Designing a minibinder against a RES domain-containing protein

The surface covered by this binder, on a RES domain-containing protein from Verrucomicrobiota, is a patchwork of helices, strands and loops where aromatic side chains lie among aliphatic and charged ones. The starting binder, 64 residues long, met it with helices, strands, connecting loops and a C-terminal tail.

Target sequence: MSAPETLTVWRLCSRKFAASAFSGEGARLYGGRWSPPGIAAVYCSESRALAALEVLAHIEDTADFAAIPWVARSIDLPVAEIEKPSRVPASWRQFPYIAATQRFGDDWLRTARAVALRLPSAIIPGEFNYLLNPAHPSFPKLRIGKPSPFRFDPRLKGK

Starting binder: MKKEVVKRLIGDLDLPSLKKRLKEFGLTEEEAIKNSKKENGYIIIYDKKGEKIVKLLVSPFINF

Structure prediction before any mutation:
């Protein structure tokens, strides 16, 4: 009998916050595409490359970008604990974020029926981000990788 | 409004461009927190004349 299948997903963070990378505090304070403010959630990406693109989209100044000592951290998800919705709300790619996608994630978080929800990336068609529920009973048992240094190539911000 | 979030963005992320903009417009961190609003996923900081001087996109992909 082989070990249970897992999927490794990724999150970038500043070195300063590496220990709390999976707390869900940022989403609780601020919300995001798939969750409103007021509920903890962790946003991860299927790869470090996608995680890097998500971060790049949110930092406008190259000097700020270079000044932050980034790390990557992984978390291993049991495949059986990943819910893959057949549909997401229409217009989910919209920015500013729409209430329908925030309610969709909020409703899912409240059910606590799985530890992770696979969601489409607005940046790369066919790639996925993962919404994790830190309040799910299985969450404390997930394997989290050691922080590893991550450096953005200076050419990635167009200079 | 979410003063704690703005305080964390200024202090915890330590963004050089934000510090530069506050200095250029003569705002302290306390004034920037007081003169800020959240709009559609952005934190917007206003000067004393009501003009937008800083617009920050905050994302749950960026660590807190």
């Amino acid at each position: 009998m082989s070990a249970p299948e897992t999927l490794t997903v990724w999150r970038l963070c500043s070195r300063k916050f590496a220990a709390s990378a999976f707390s869900g505090e940022g989403a609780r304070l601020y919300g995001g595409r798939w969750s409103p403010p007021g509920i903890a959630a962790v946003y991860c990406s299927e790869s470090r490359a996608l995680a890097a693109l998500e971060v790049l989209a949110h930092i406008e100044d190259t000097a700020d970008f270079a000044a932050i000592p980034w790390v990557a951290r992984s978390i291993d998800l049991p495949v059986a604990e990943i819910e893959k919705p057949s549909r997401v709300p229409a217009s989910w790619r919209q920015f500013p974020y729409i209430a329908a996608t925030q309610r969709f994630g909020d409703d899912w978080l409240r059910t606590a029926r799985a530890v992770a929800l696979r969601l489409p990336s607005a940046i790369i068609p066919g790639e996925f981000n993962y919404l994790l529920n830190p309040a799910h009973p299985s969450f404390p048992k997930l394997r989290i990788g050691k922080p590893s240094p991550f450096r953005f190539d200076p050419r990635l911000k167009g200079k | 409004m979410k003063k704690e979030v703005v305080k964390r963005l200024i202090g915890d992320l330590d963004l050089p461009s934000l510090k530069k903009r506050l200095k250029e417009f003569g705002l302290t961190e306390e004034e920037a927190i007081k003169n800020s609003k959240k709009e559609n996923g952005y934190i917007i900081i206003y000067d004393k004349k009501g003009e937008k001087i800083v617009k920050l996109l905050v994302s749950p992909f960026i660590n807190f």

All structures and effects on binding described here were computed, and none was tested experimentally. Each mutant was built on and compared with the best design so far, called the reference. Mutations always refer to binder residues.

1. For Leu15 to Arg, Phe61 to Leu and Ile62 to Val, the model expected binding to hold. Loop residue 15 still lay against target Asp64. In the tail, Leu61 kept target Tyr43 and Glu54 but lost Asn129, while Val62 added target Val55 and Trp70 to His58 and Ile59. Smaller hydrophobic side chains seemed acceptable there, but the starting design remained the reference.

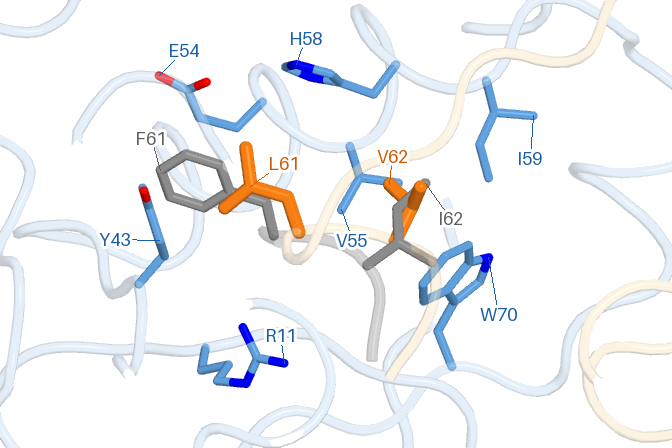
Phe61 to Leu and Ile62 to Val near target Tyr43, Glu54, His58 and Trp70, with old side chains gray, new ones orange and target residues blue. Only one of the repeated predictions is pictured each time, with dashes for its possible hydrogen bonds; the text goes by what most predictions agree on, which may be fewer bonds.

2. Modeled next were Leu15 to Arg and Phe61 to Leu, which appeared to leave binding unaffected. Arg15 again touched target Asp64, and Leu61 exchanged target Asn129 for His58. This mutant differed from the first only at position 62, so isoleucine and valine looked interchangeable in this background.

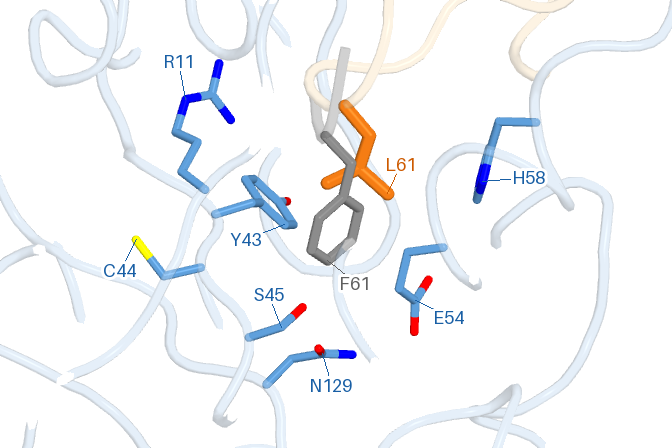
Phe61 to Leu beside target Tyr43, Glu54, His58 and Asn129.

3. The mutant with Val58 to Tyr and Phe61 to Ser was one to drop, with weaker predicted binding. In the reference, Val58 had rested on target Tyr30, and Phe61 on target Tyr43, Glu54 and Asn129. The mutant could not be placed reliably. Serine would offer little of the ring's packing surface, a plausible cause, though neither mutation was tried alone.

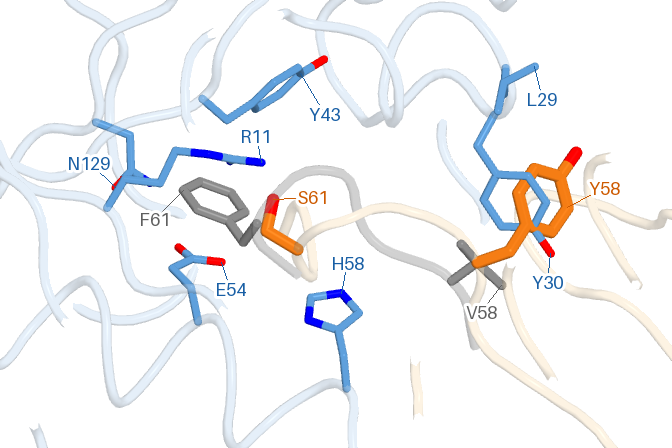
Phe61 to Ser and Val58 to Tyr, laid onto the reference pose, near target Tyr30, Tyr43 and Glu54.

4. With Leu56 to Phe and Leu57 to Glu, predicted binding stayed about level with the reference. Both sit in the binder's third strand, where position 56 made no lasting target contact before or after. Glu57 kept leucine's packing against target His58 and Phe95 and added a hydrogen bond to that histidine. The cost of partly burying a charge may have offset the new bond.

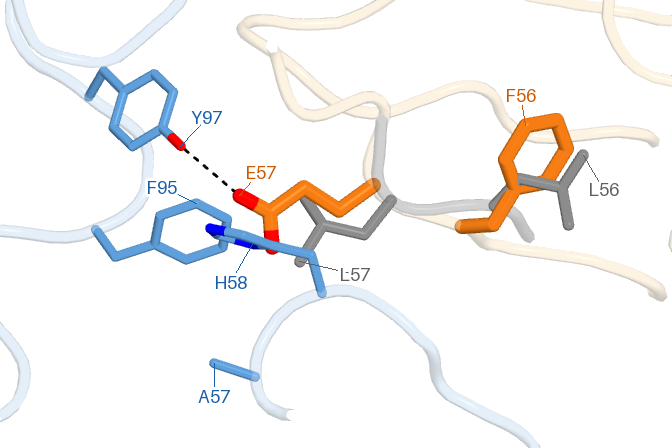
Leu57 to Glu and Leu56 to Phe with target His58, Phe95 and Tyr97.

5. The mutant carrying Asp12 to Phe and Val58 to Tyr behaved in the model as an equivalent binder. In the first helix, Phe12 stayed against target Phe17 but lost a backbone hydrogen bond to target Lys16. Tyr58 reached target Gly26 as well as Tyr30. Its acceptance here suggested that serine had been the problem in mutant 3.

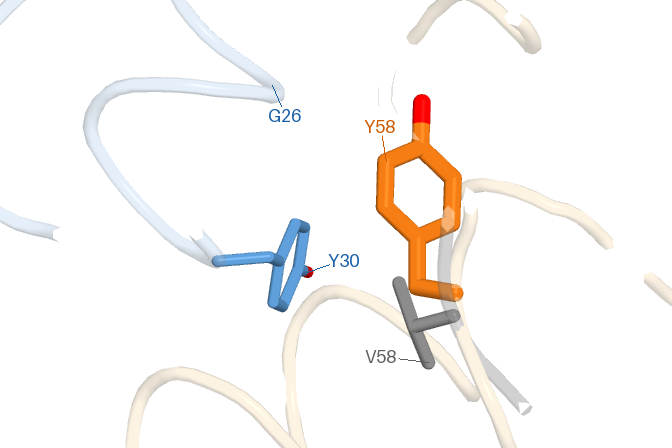
Val58 to Tyr next to target Gly26 and Tyr30.

6. For Arg8 to Glu and Ile62 to Leu, the model expected binding to fall. Arg8, in the first helix, had formed a salt bridge with target Glu25, and Ile62 had leaned on target His58 and Ile59. No dependable bound arrangement emerged. Repulsion between the glutamates could have been responsible, as could leucine's different branching.

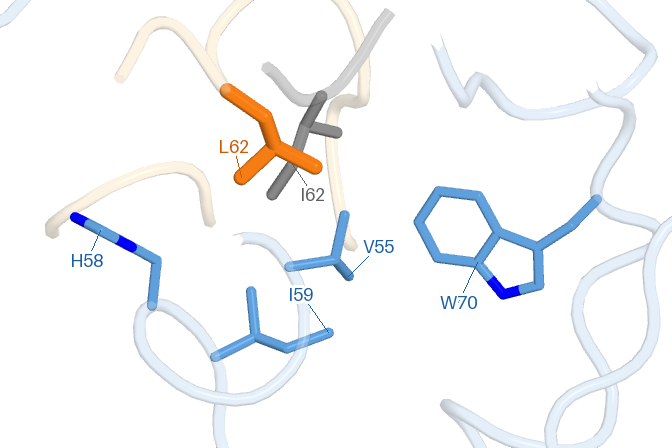
Ile62 to Leu among target Val55, His58, Ile59 and Trp70.

7. Arg8 to Met, Leu56 to Thr and Ile62 to Glu were modeled together and appeared to impair binding. The binder's position became uncertain. Methionine could not keep the salt bridge to target Glu25, and Glu62 would bring a charge to the nonpolar side chain of target Ile59. Either might have hurt, while Leu56 had no stable target contact to lose.

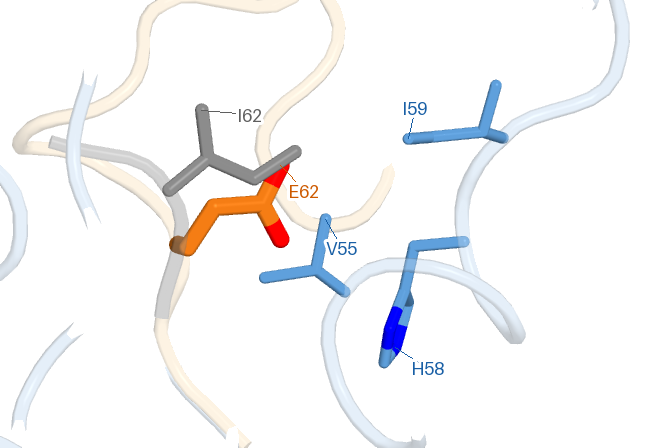
Ile62 to Glu beside target Val55, His58 and Ile59.

8. The mutant with Arg8 to Lys, Tyr42 to Leu and Phe61 to Leu was a keeper, predicted to bind better, and became the reference. Lys8 stayed on target Leu29 without the salt bridge, and Leu42, in the second strand, stayed on target Phe95. Leu61 kept the ring's partners and added target Cys44. Elsewhere, binder Leu9 and Asp12 gained hydrogen bonds to target Tyr30, and binder Glu39 met target Pro96. Since Leu61 had brought no gain earlier, the combination may have let the binder settle differently.

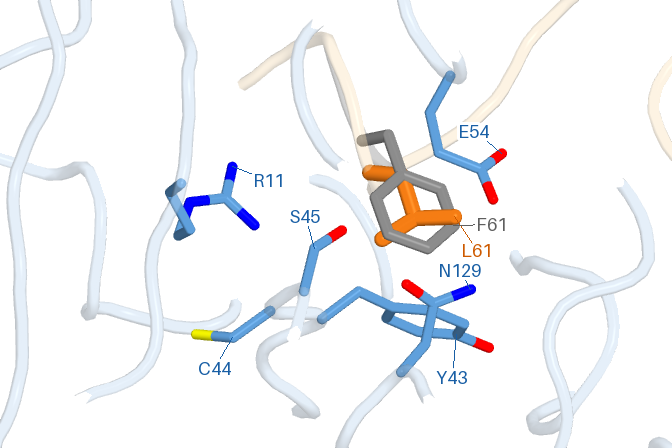
Phe61 to Leu among target Tyr43, Cys44, Glu54 and Asn129.

9. With Pro16 to Asp, Ser59 to Ala and Phe64 to Glu, predicted binding deteriorated sharply. Pro16 had touched target Asp64 and Ala67, Ser59 target His58, and the terminal Phe64 target Phe17, Gly26 and Tyr30. No trustworthy complex was obtained. Placing one acid beside an aspartate and another among aromatic rings probably suited neither site.

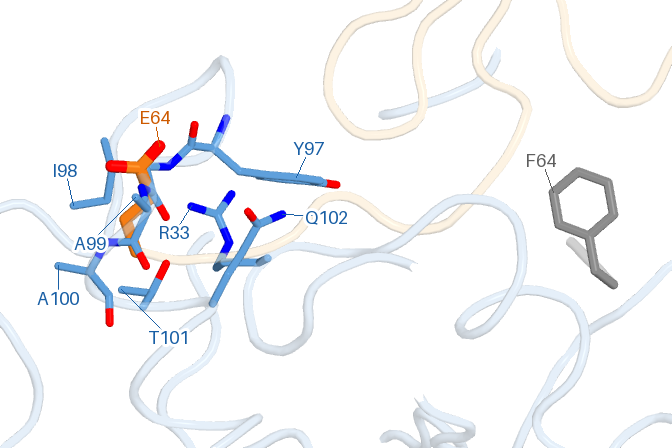
Phe64 to Glu, laid onto the reference pose, with target Arg33, Tyr97 and Gln102.

10. The mutant carrying Glu39 to Val and Ile62 to Lys behaved in the model as a severely compromised binder. Glu39, in the first strand, had contacted target Pro96, while Ile62 had nestled among target Glu54, Val55, His58 and Ile59. The mutant had no clear placement. Despite the nearby glutamate, that site may be too hydrophobic for lysine.

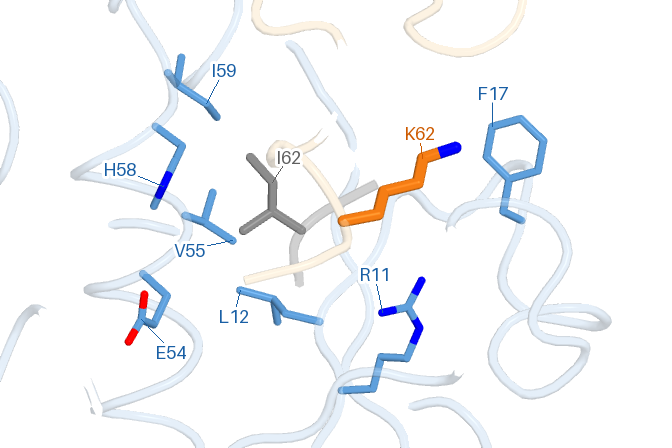
Ile62 to Lys among target Glu54, Val55, His58 and Ile59.

11. For Asp14 to Met and Gly41 to Val, the model expected binding to fall steeply. These loop residues had only grazed the target, Asp14 at Lys16 and Gly41 at Phe95 and Tyr97, so their contacts did not explain the loss of a credible complex. Glycine can adopt backbone angles that valine cannot, and the turn may have depended on that.

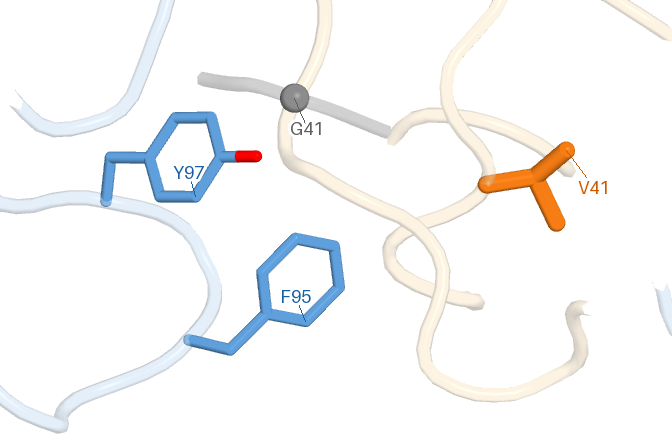
Gly41 to Val, laid onto the reference pose, near target Phe95 and Tyr97.

12. Val5 to Tyr and Ile62 to Val, modeled as a pair, appeared to enhance binding greatly, and both were carried forward. In the first helix, Tyr5 kept valine's contact with target Tyr30 and added a hydrogen bond to its backbone, something a valine side chain cannot do. Val62 kept isoleucine's partners. Binder Lys8 and Asp12 also gained contacts with target Tyr30, and binder Asn63 bonded to target Ser14. Val62 had been neutral earlier, which hinted at a larger role for Tyr5, although the background had since changed.

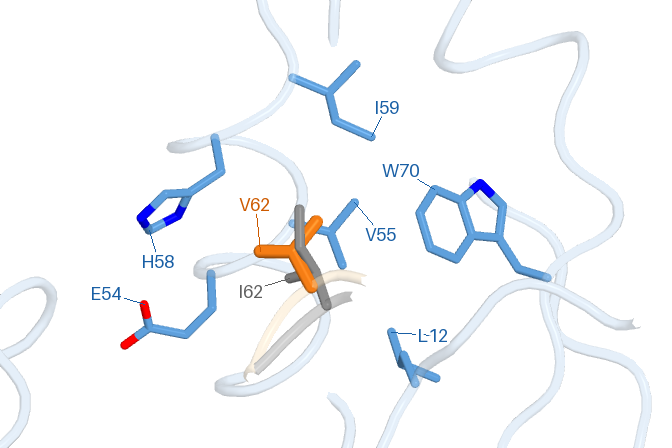
Ile62 to Val with target Glu54, Val55, His58, Ile59 and Trp70.

13. The mutant with Leu15 to Arg and Lys38 to Phe earned its place as the new reference, with stronger predicted binding. Arg15 still touched target Asp64, but now formed a salt bridge with target Glu60 and a hydrogen bond to the backbone of target His58, neither seen in mutants 1 and 2. In the first strand, Phe38 lay against target Tyr30, whereas the reference's lysine had no steady partner. Binder Tyr5 moved its hydrogen bond to the backbone of target Leu29. Both charge pairing and aromatic packing could have helped.

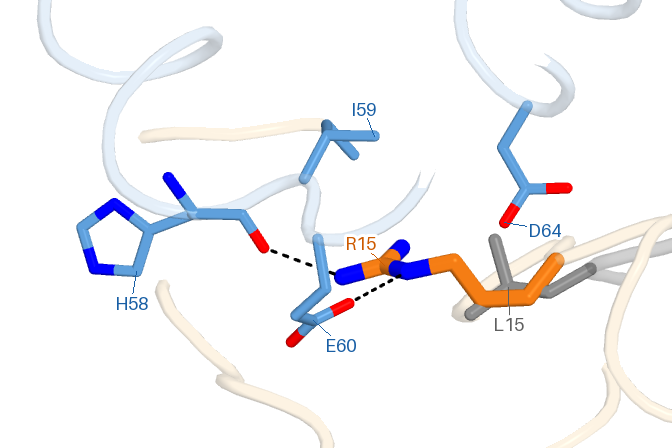
Leu15 to Arg near target His58, Glu60 and Asp64.

14. With Gly11 to Asp and Ser59 to Leu, computed binding dropped far below the reference. Gly11, in the first helix, had made a backbone hydrogen bond to target Lys16, and Ser59 had sat against target His58. The model could not settle on a binding mode. Both mutations enlarged small residues at the interface, so crowding was a reasonable suspicion.

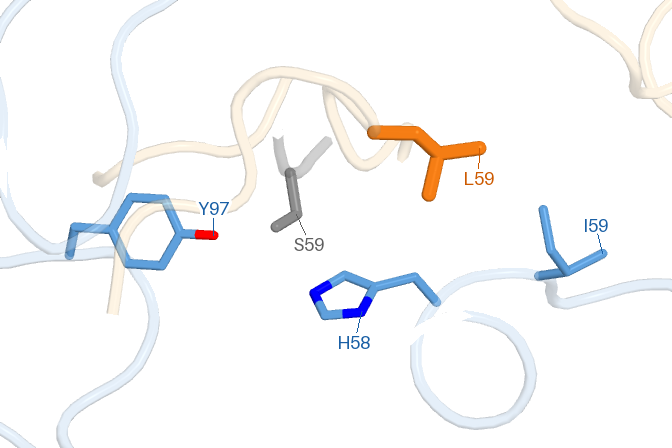
Ser59 to Leu, laid onto the reference pose, near target His58, Ile59 and Tyr97.

15. The mutant carrying Leu9 to Phe, Asn40 to Gly and Leu61 to Phe behaved in the model as a much poorer binder. Phe9 and Phe61 kept the leucines' partners. In its loop, Gly40 retained the backbone pairing with target Tyr97 but lost asparagine's side-chain hydrogen bond and its packing against target Pro96 and Tyr97. Binder Tyr5 and Gly11 also lost hydrogen bonds. The missing asparagine was the most visible change, though the larger rings could have disturbed the fit.

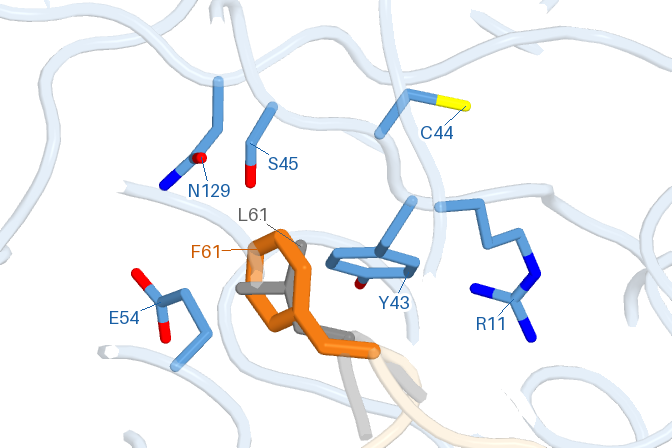
Leu61 to Phe among target Tyr43, Cys44, Glu54 and Asn129.

16. For Leu57 to Phe, Val58 to Pro and Ser59 to Phe, the model expected a large fall in binding. Leu57 had contacted target His58, Glu60 and Phe95, and Val58 had made a backbone hydrogen bond to target Tyr97. No convincing complex remained. Proline restricts the backbone and lacks an amide hydrogen, while the new rings may have crowded target His58.

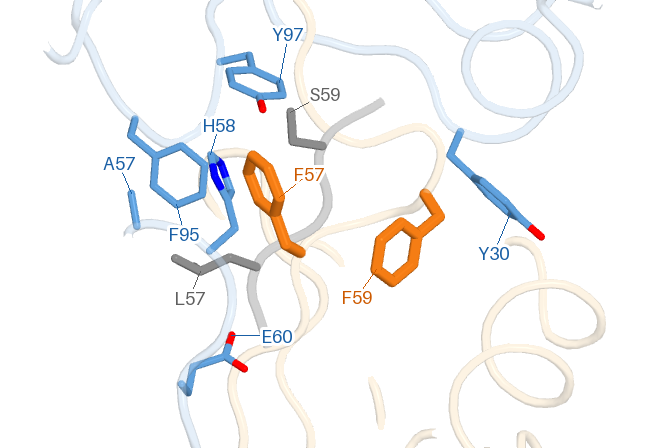
Leu57 to Phe and Ser59 to Phe, laid onto the reference pose, near target His58, Glu60, Phe95 and Tyr97.

17. Modeled here were Phe25 to Tyr and Leu57 to Ala, which appeared to leave binding about the same, so the reference stood. Position 25, in the second helix, had no persistent target contact either way. Ala57 kept target His58 but lost Glu60 and Phe95, and binder Arg15 lost its salt bridge. Those contacts were apparently less important than they looked.

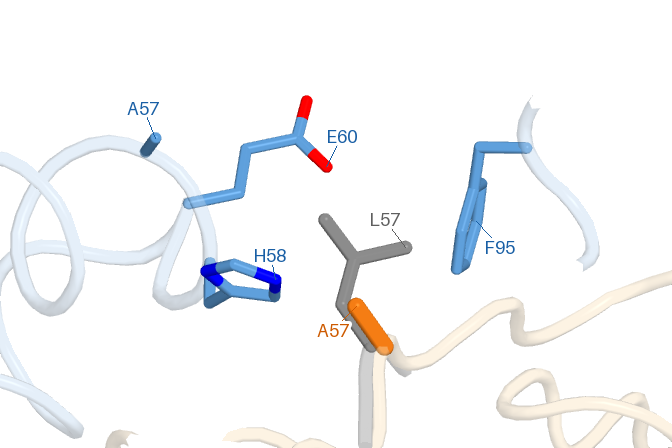
Leu57 to Ala with target His58, Glu60 and Phe95.

18. The mutant with Tyr5 to His and Leu61 to Asn was one to discard, predicted to bind far worse. His5 lost tyrosine's hold on target Leu29 and Tyr30. Asn61 left the site around target Tyr43 and only brushed target Arg11, Leu12 and Cys13. The binder shifted, and its Arg15 lost its polar contacts. Weakening the helix and tail anchors together probably caused the slip.

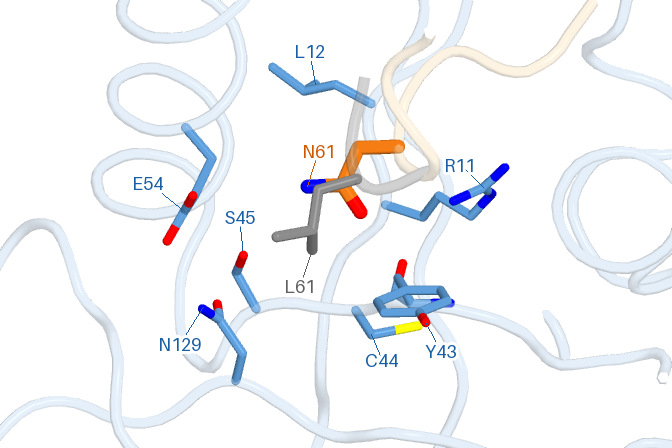
Leu61 to Asn with target Arg11, Leu12, Tyr43 and Glu54.

19. With Leu9 to Arg and Leu57 to Lys, predicted binding deteriorated greatly. Arg9 stayed against target Tyr30 but traded the backbone bond there for a bond to the backbone of target Leu29. Lys57 formed a salt bridge with target Glu60 and bonded to the backbone of target Ala57. However, binder Tyr5 and Asp12 no longer packed against target Tyr30, a loss that may have outweighed the new polar contacts.

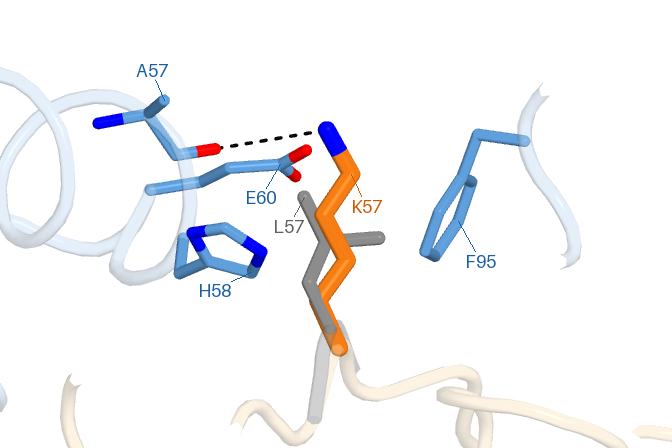
Leu57 to Lys near target Ala57, His58, Glu60 and Phe95.

The best design overall was mutant 13, predicted to bind far better than the start, with a confidently modeled interface. It carried Val5 to Tyr, Arg8 to Lys, Leu15 to Arg, Lys38 to Phe, Tyr42 to Leu, Phe61 to Leu and Ile62 to Val.

Final binder: MKKEYVKKLIGDLDRPSLKKRLKEFGLTEEEAIKNSKFENGLIIIYDKKGEKIVKLLVSPLVNF

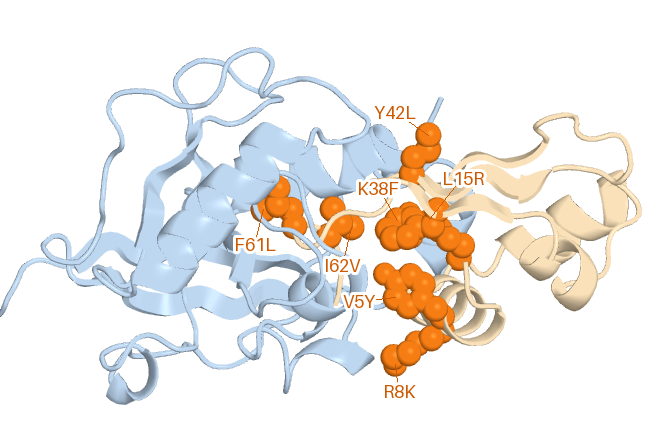
The final complex, with the target pale blue, the binder pale orange and side chains that differ from the start as orange spheres.

Because mutations came in groups, the preferences of individual positions are inferences. The predictions favored surrounding target Tyr30 with aromatic and aliphatic side chains, here binder Tyr5, Leu9 and Phe38, backed by hydrogen bonds from the first helix. In the tail they favored modest hydrophobic residues, with binder Leu61 against target Tyr43 and Cys44, and binder Val62 against target Val55, His58 and Trp70. The best design also kept Phe64 near target Phe17 and Asn40 bonded to target Tyr97, and pointed Arg15 toward the acidic target Glu60 and Asp64.

The predictions went against mutants with small polar residues at binder position 61, charges at 9, 62 or 64, bulky replacements for Ser59, or substitutions of Gly11 or Gly41. Binder position 57 was more forgiving, accepting alanine or glutamate. An added salt bridge or hydrogen bond was no guarantee of better predicted binding, and the favored designs all kept both the packing around target Tyr30 and the hydrophobic contacts of the tail.